A methionine, on a strand shared with two lysines, marks the binding site on the target, a PRC-barrel domain-containing protein from Clostridium. The site also takes in other strands, loops and a helical isoleucine–leucine pair. The binder is an 86-residue minibinder with two helices. Every structure and binding outcome here is a computer prediction, not a measurement.

Target sequence: MFRVKNFYMKKVFDYKGKKLGVVEDLYIDFYNSSVLALKLSKKIFFNKKNSIKVQNIISIEDDILVKEKDTYNGLLLSDILGLDIINLHGNIIGVIEDIIISKENFELKGIVVSTGILDRLIHGKDILVPKECVLGENCLIHKNDSNISLRALPKRLE

Starting binder: VRERREREERRRRRRIAVIRIARAVVELKRKLRKAFIKIARNADDDDDDDDDDEYIREAQEMLNILEFLLDIIEVILQLLIEAAAQ

Co-folded model of the target and the binder:
């Protein structure tokens, strides 16, 4: 498993050894919990082929080896970092700090939540399952608060 | 009773303040990453590979250090918030 932050600035080469760029961002499909493509950083703004579809990734080591560049557009991971996470009662439970993905199939496995660094040190990291969340325009909604206990929440508010 | 509501509101305000600091730290880390990606992009345009590897590695190390310093700042700010609450 990888935290997505470990992908940024990795160098990308094609199978012939040509440098294609460095990783700038990831394109994701939150509904299907998957990474679809890498976005490469480029200096030449005319070149529309600045993406690597995940099926074209050959290996991920210190550098990333790929078959070819392609065009891609869609939701960028960097656009959802820092979004508030809100429960079904409208209370903010934290912010999106990072995403955890699978090496094997590029599935989104976890959403790393920042609730405050002292809480993290005392209780460990809060990680939400993407299937329990719905991505909105300006927030992430965590919909699974345990299917039984929602009406017991007044005790938690005190 | 008003005392109970006031206590709950103070706890809620404290939690919101902690989360606002956490959001600010996440946003600063994101901005720093974008700046360091521009640095790495400049190195990628050269066909001189050996200097590119060292340059990108140093940029990644600096970004890691700055992110660690931001974490320390978050700790300090959160401790100040908890001290002010009591």
């Amino acid at each position: 498993m990888f935290r997505v932050k470990n992908f940024y600035m990795k160098k990308v080469f094609d199978y012939k050894g040509k440098k294609l760029g460095v990783v700038e961002d990831l394109y994701i499909d939150f509904y299907n919990s998957s990474v679809l493509a890498l976005k490469l950083s480029k200096k030449i703004f005319f070149n529309k082929k600045n993406s690597i579809k995940v099926q074209n990734i050959i290996s991920i080591e210190d550098d990333i080896l790929v078959k070819e560049k392609d065009t891609y557009n869609g939701l960028l991971l960097s656009d959802i970092l820092g979004l508030d996470i809100i429960n079904l009662h409208g209370n903010i439970i934290g912010v999106i700090e990072d995403i955890i993905i699978s090496k094997e199939n590029f599935e989104l496995k976890g959403i790393v939540v920042s609730t405050g660094i002292l809480d993290r040190l005392i209780h460990g990291k809060d990680i939400l399952v993407p299937k329990e969340c719905v991505l909105g325009e300006n927030c992430l909604i965590h919909k699974n608060d345990s299917n039984i206990s929602l009406r017991a929440l007044p005790k938690r508010l005190e | 009773v008003r005392e109970r509501r006031e206590r709950e509101e103070r706890r809620r305000r404290r939690r919101i303040a902690v989360i606002r600091i956490a959001r600010a730290v996440v946003e600063l880390k994101r901005k720093l990453r974008k700046a360091f990606i521009k640095i790495a992009r400049n190195a990628d345009d050269d066909d001189d590979d050996d200097d590119d590897d060292e340059y990108i590695r140093e940029a990644q190390e600096m970004l890691n250090i700055l992110e660690f310093l931001l974490d320390i700042i978050e700790v300090i700010l959160q401790l100040l918030i908890e001290a002010a609450a009591q």

Each variant is compared with the parent sequence, the best design up to that point. Changes always refer to binder residues.

What does E8F+A22V+D53A do, when binder E8 has no steady partner, A22 grazes target V95, S114 and G116, and D53 forms a salt bridge with target K11? Predicted binding is weaker. The valine packs against target V95 and S114, but the salt bridge and several other contacts disappear. Crowding or the lost charge pair could be responsible.

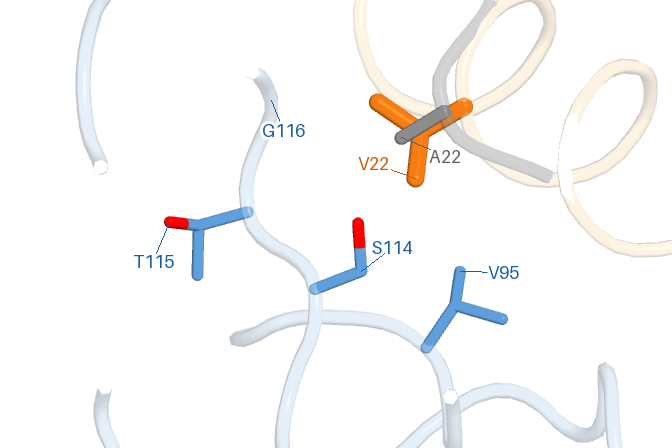
A22V beside target V95, S114, T115 and G116, with the old side chain gray, the new one orange and target residues blue. These views use one predicted model apiece and draw its polar contacts as dashes; the text follows the consensus of the predictions, so the two can differ.

Binder V26 rests against target L81, G82 and E97, and Q60 against target M9. How does E8Q+V26R+Q60E fare? It is predicted to be severely damaging, and no reliable bound structure emerges. A long, charged arginine may fit poorly in the valine's place, though no change is isolated.

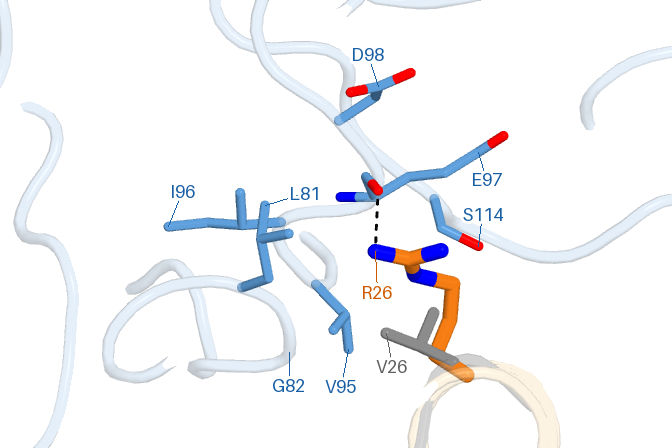
V26R among target L81, G82, V95 and E97.

What about I19L+R41K+D49E+I56V? Binder I19 touches target I92 and G94, R41 lies along target S41, K42 and K43, D49 pairs with target K19, and I56 meets target K11. The variant is predicted to destabilize the complex. Three side chains reshuffle their contacts while the glutamate lets go of K19, suggesting that length and branching matter even when chemistry is conserved.

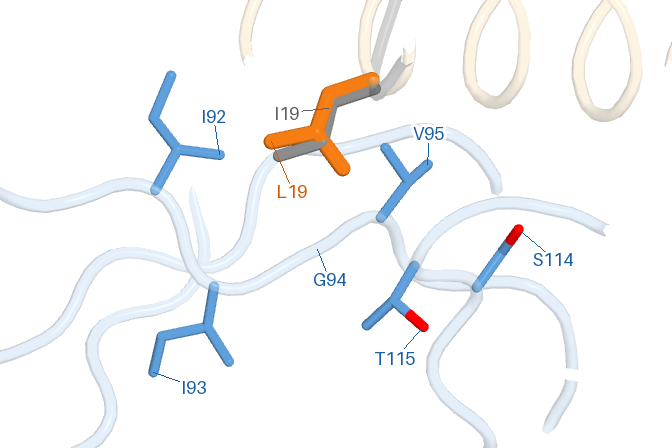
I19L near target I92, G94 and T115.

Binder R23 pairs with target D84 and touches V95, R30 contacts target S78, and D71 contacts target I117. What follows from R23Y+R30P+D71N? Predicted binding is far weaker, with no dependable placement of the binder. Removing a salt bridge while putting proline into a helix may be too much together.

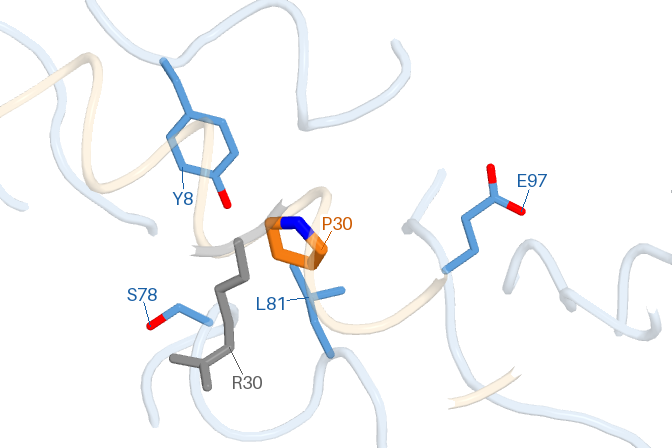
R30P, overlaid on the parent's pose, near target Y8, S78, L81 and E97.

How does I19Y+R41W+N42E compare, with binder I19 against target I92 and G94, R41 along target S41–K43, and N42 free? It is predicted to be damaging. Both aromatic rings reach more target residues, but binder R15 loses its hydrogen bonds to the backbone of target I92 and I93. The added bulk may shift the first helix.

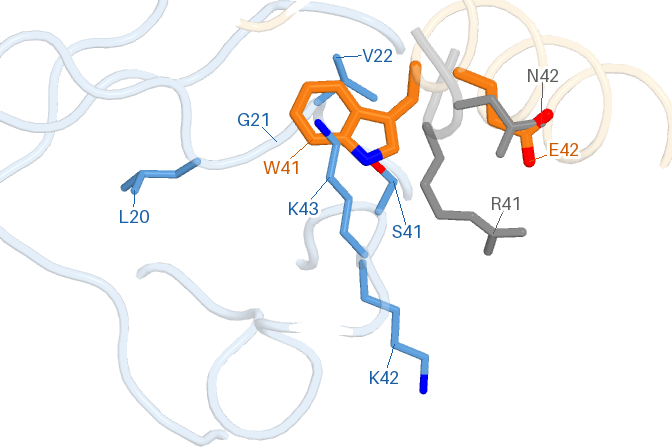
R41W+N42E beside target L20, G21, V22, S41 and K43.

Binder A22 sits near target S114, I37 covers target Y8, M9 and E24, and D45 pairs with target K43. What is the effect of A22S+I37H+D45W? Predicted binding is weaker. Serine and histidine hydrogen-bond to target S114 and S41 respectively, and tryptophan meets target K19. These gains may not repay the lost salt bridge and reduced packing around target Y8 and M9.

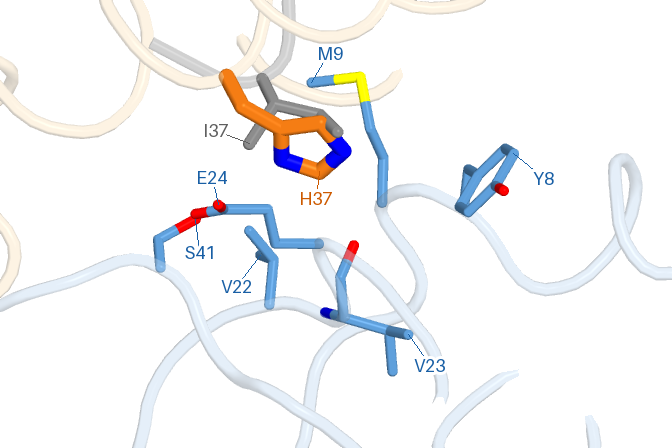
I37H among target Y8, M9, E24 and S41.

What happens with R7S+L63G+E82S, where binder R7 and E82 lack steady partners and L63 only brushes target M9? The variant is predicted to destabilize the complex. None of the new residues holds the target, and binder R15 and Q78 each lose a hydrogen bond to its backbone. Glycine may loosen the second helix.

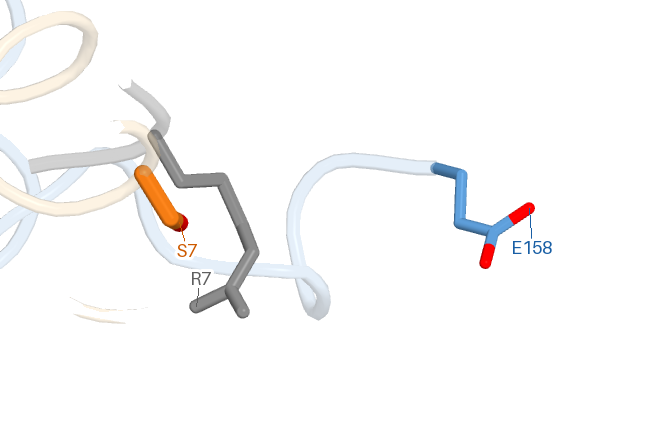
R7S shown with target E158.

Binder Q78 packs against target G116 and L118 and hydrogen-bonds to the backbone of I117 and L118, while binder I56 touches target K11 and E67 is free. Where does I56V+E67K+Q78K lead? It is predicted to be highly damaging, leaving no trustworthy bound arrangement. One possible cause is that lysine cannot reproduce the hydrogen bonding of glutamine's amide.

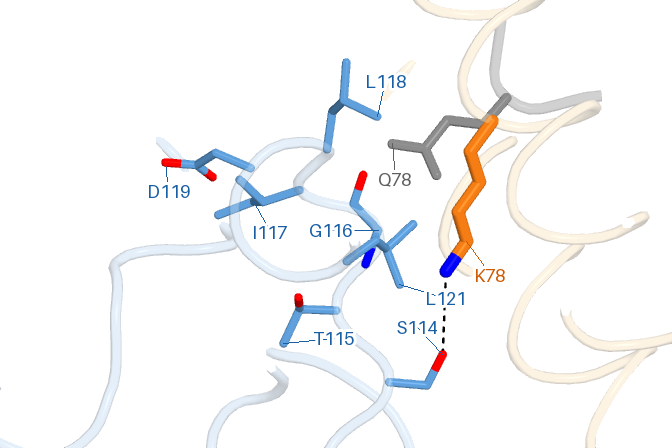
Q78K beside target G116, I117 and L118.

How does R41A+D44Q+D45G fare, when binder R41 lies along target S41–K43, D44 skims target K19 and G21, and D45 pairs with target K43? It is predicted to be advantageous and becomes the parent sequence. Alanine still meets target S41 and K42, glutamine packs against target K11, G21 and V22, and glycine gives up the salt bridge. A closer fit at the helix end may outweigh that loss.

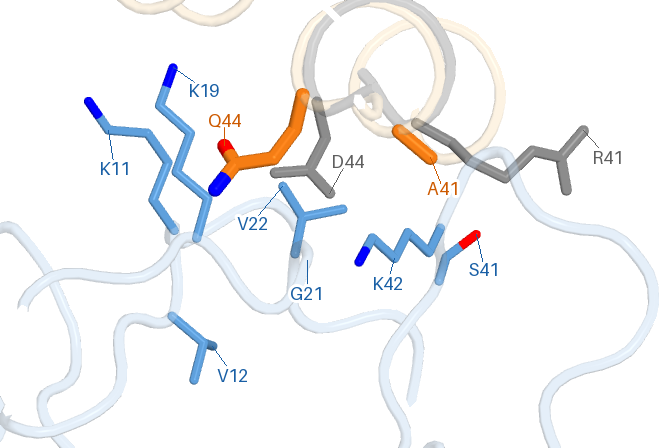
R41A+D44Q near target K11, G21, V22, S41 and K42.

Binder E3 is free, Q60 rests on target M9, and L63 grazes the same methionine. What does E3S+Q60K+L63Q do? It is predicted to be tolerated, about level with the parent sequence, and is not kept. Both contacts with M9 persist, probably because lysine and glutamine also offer hydrocarbon stems.

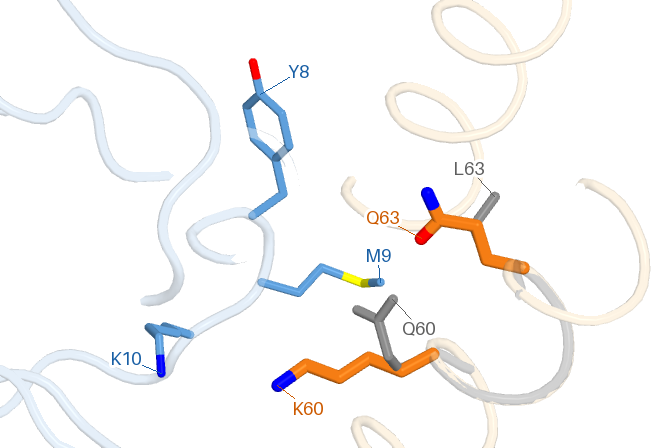
Q60K+L63Q beside target Y8, M9 and K10.

What about A41V+N42Y+I56M, with binder A41 on target S41 and K42, N42 just reaching target K43, and I56 on target K11? Predicted binding is essentially unchanged, so the parent sequence stays. Valine meets target S41 and K43, and methionine reaches target M9 and V22, but binder F36 and A40 leave M9. Gains and losses may cancel.

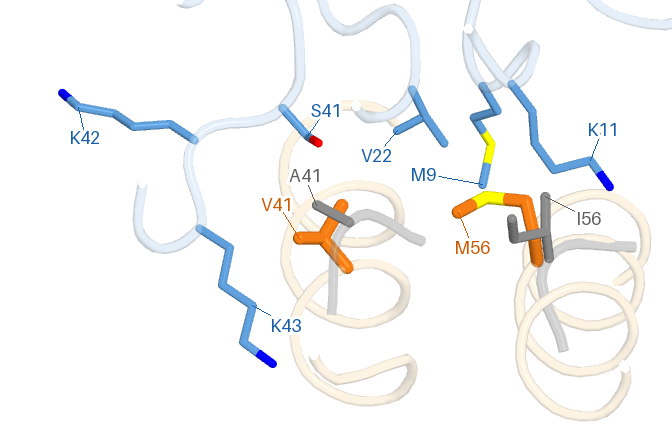
A41V+I56M among target M9, K11, V22, S41 and K43.

Binder R15 hydrogen-bonds to the backbone of target I92 and I93, while A41 and N42 border target S41–K43. How does R15I+A41V+N42E compare? It is predicted to be tolerated, without a gain to carry forward. Isoleucine makes no steady contact, but new packing around target M9, K11 and V22 may compensate.

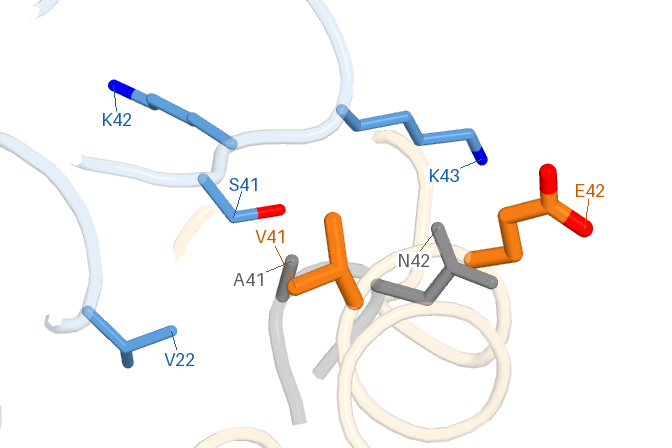
A41V+N42E beside target S41, K42 and K43.

What follows from R30P+L63Q+D71L, whose original residues touch target S78, M9 (lightly) and I117, respectively? Predicted binding is weaker. Each replacement packs against the same partner, yet binder F36, I37 and A40 lose contacts with target M9 or Y8. Proline may distort the helix that carries them.

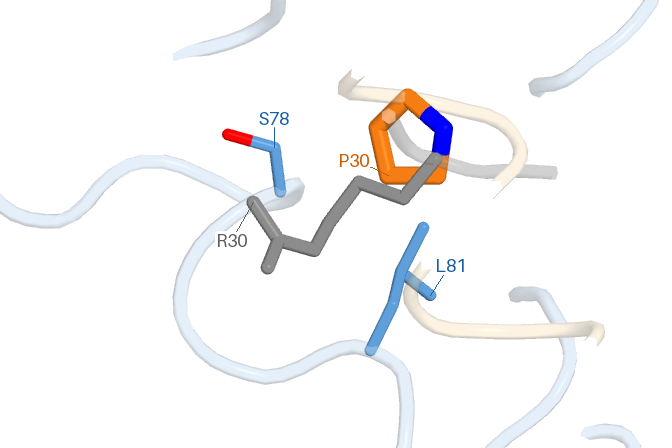
R30P next to target S78 and L81.

Binder V18 skims target T115 and G116, R30 rests on target S78, and A59 and E82 have no steady partners. What is the effect of V18E+R30K+A59L+E82V? It is predicted to stabilize the complex, and all four changes are kept. Lysine hydrogen-bonds to the backbone of target S78 and L81, glutamate meets target G116, leucine brushes target M9, and valine covers target L118. Backbone anchoring and hydrophobic packing may both contribute, despite some lost contacts with target I117 and L118.

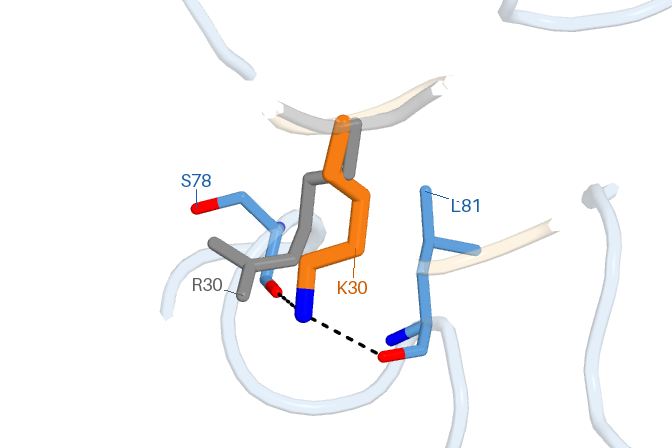
R30K next to target S78 and L81.

How does Q44R+D49E+E74Y fare? Binder Q44 now touches target K19 and G21 and hydrogen-bonds to the G21 backbone, D49 grazes target K19, and E74 hydrogen-bonds to target S114. The variant is predicted to be damaging. Tyrosine keeps the S114 bond and adds one to target T115, but arginine retains only packing with G21, and glutamate merely skims target G17. The target's nearby lysines may disfavor another positive charge.

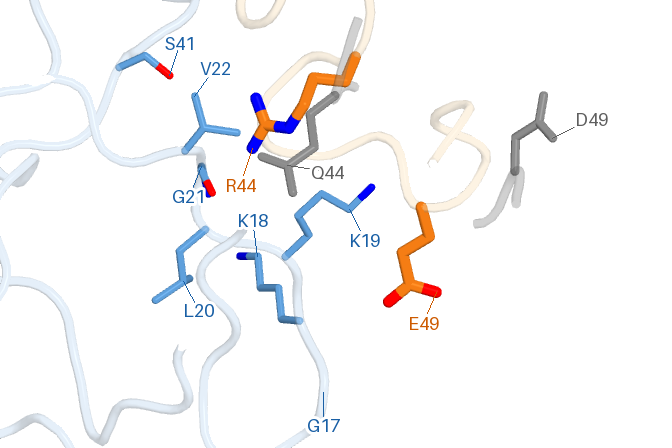
Q44R+D49E near target G17, K19 and G21.

Binder D53 forms a salt bridge with target K11, E74 hydrogen-bonds to target S114, and I81 is free. What does D53N+E74Q+I81V do? Predicted binding is stronger, making this the parent sequence. The amides hydrogen-bond to the same partners, valine stays free, and binder E18 gains a bond to the backbone of target I117. Neutral amides may cost less to draw out of water, though the contacts do not settle the cause.

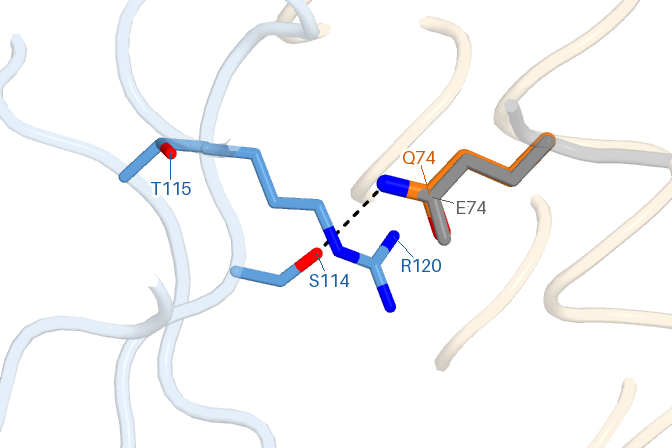
E74Q beside target S114, T115 and R120.

What happens with R15Y+R33S+Q60Y+Q74F? Binder R15 bonds to target I92, I93 and D119, R33 touches target Y8, Q60 touches target M9, and Q74 hydrogen-bonds to target S114. The variant is predicted to destabilize the complex greatly. Binder Y60 adds hydrogen bonds to target K5 and N6, and serine still meets Y8, but Y15 keeps only the I92 bond and F74 has no steady partner. The lost polar contacts, including that of binder Q78 with target T115, may outweigh the additions.

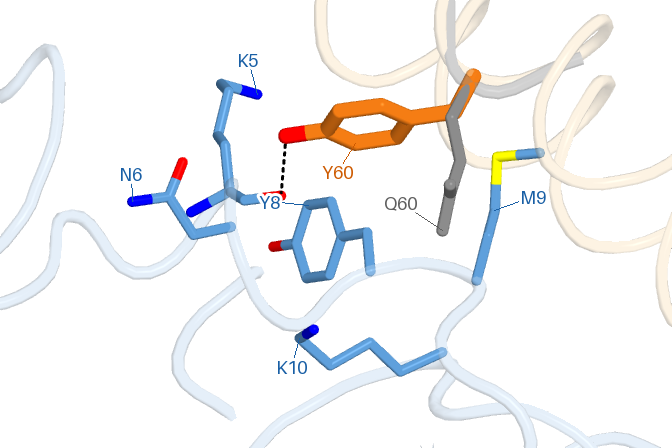
Q60Y among target K5, N6, Y8 and M9.

The best design combines R41A+D44Q+D45G, V18E+R30K+A59L+E82V and D53N+E74Q+I81V. Its predicted binding is far stronger than that of the starting binder, and its interface is modelled with confidence.

Final binder: VRERREREERRRRRRIAEIRIARAVVELKKKLRKAFIKIAANAQGDDDDDDDNEYIRELQEMLNILEFLLDIIQVILQLLVVAAAQ

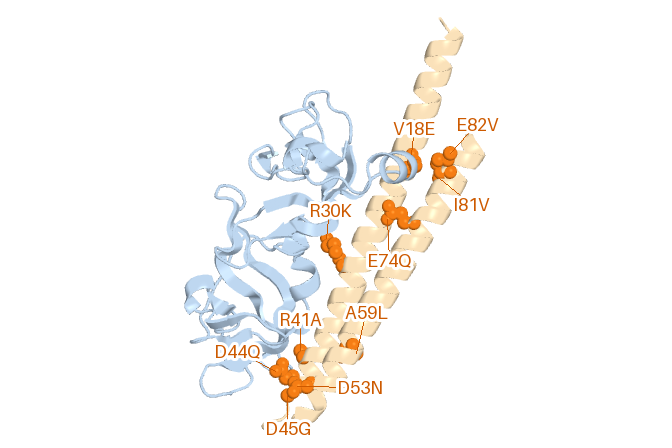
The final complex, with the target pale blue, the binder pale orange and side chains that differ from the start as orange spheres.

The predictions favor a binder that covers target Y8 and M9 with hydrophobic F36, I37, A40 and L63, helped by the stems of R33 and Q60. Along the first helix, they favor I19 against target I92, R23 paired with target D84, compact residues at 22 and 26, and K30 reaching the backbone of target S78 and L81. Beside the target's lysines, they favor a small residue at 41 and neutral amides at 44 and 53. Target S114–I117 is held by hydrogen bonds from binder E18, Q74 and Q78, with V75 and L79 supplying hydrophobic cover.

They disfavor variants with proline or glycine inside a helix, arginine at 26 or 44, aromatic rings at 74, or lysine at 78. Because the changes always come in groups, each preference remains an inference about its position.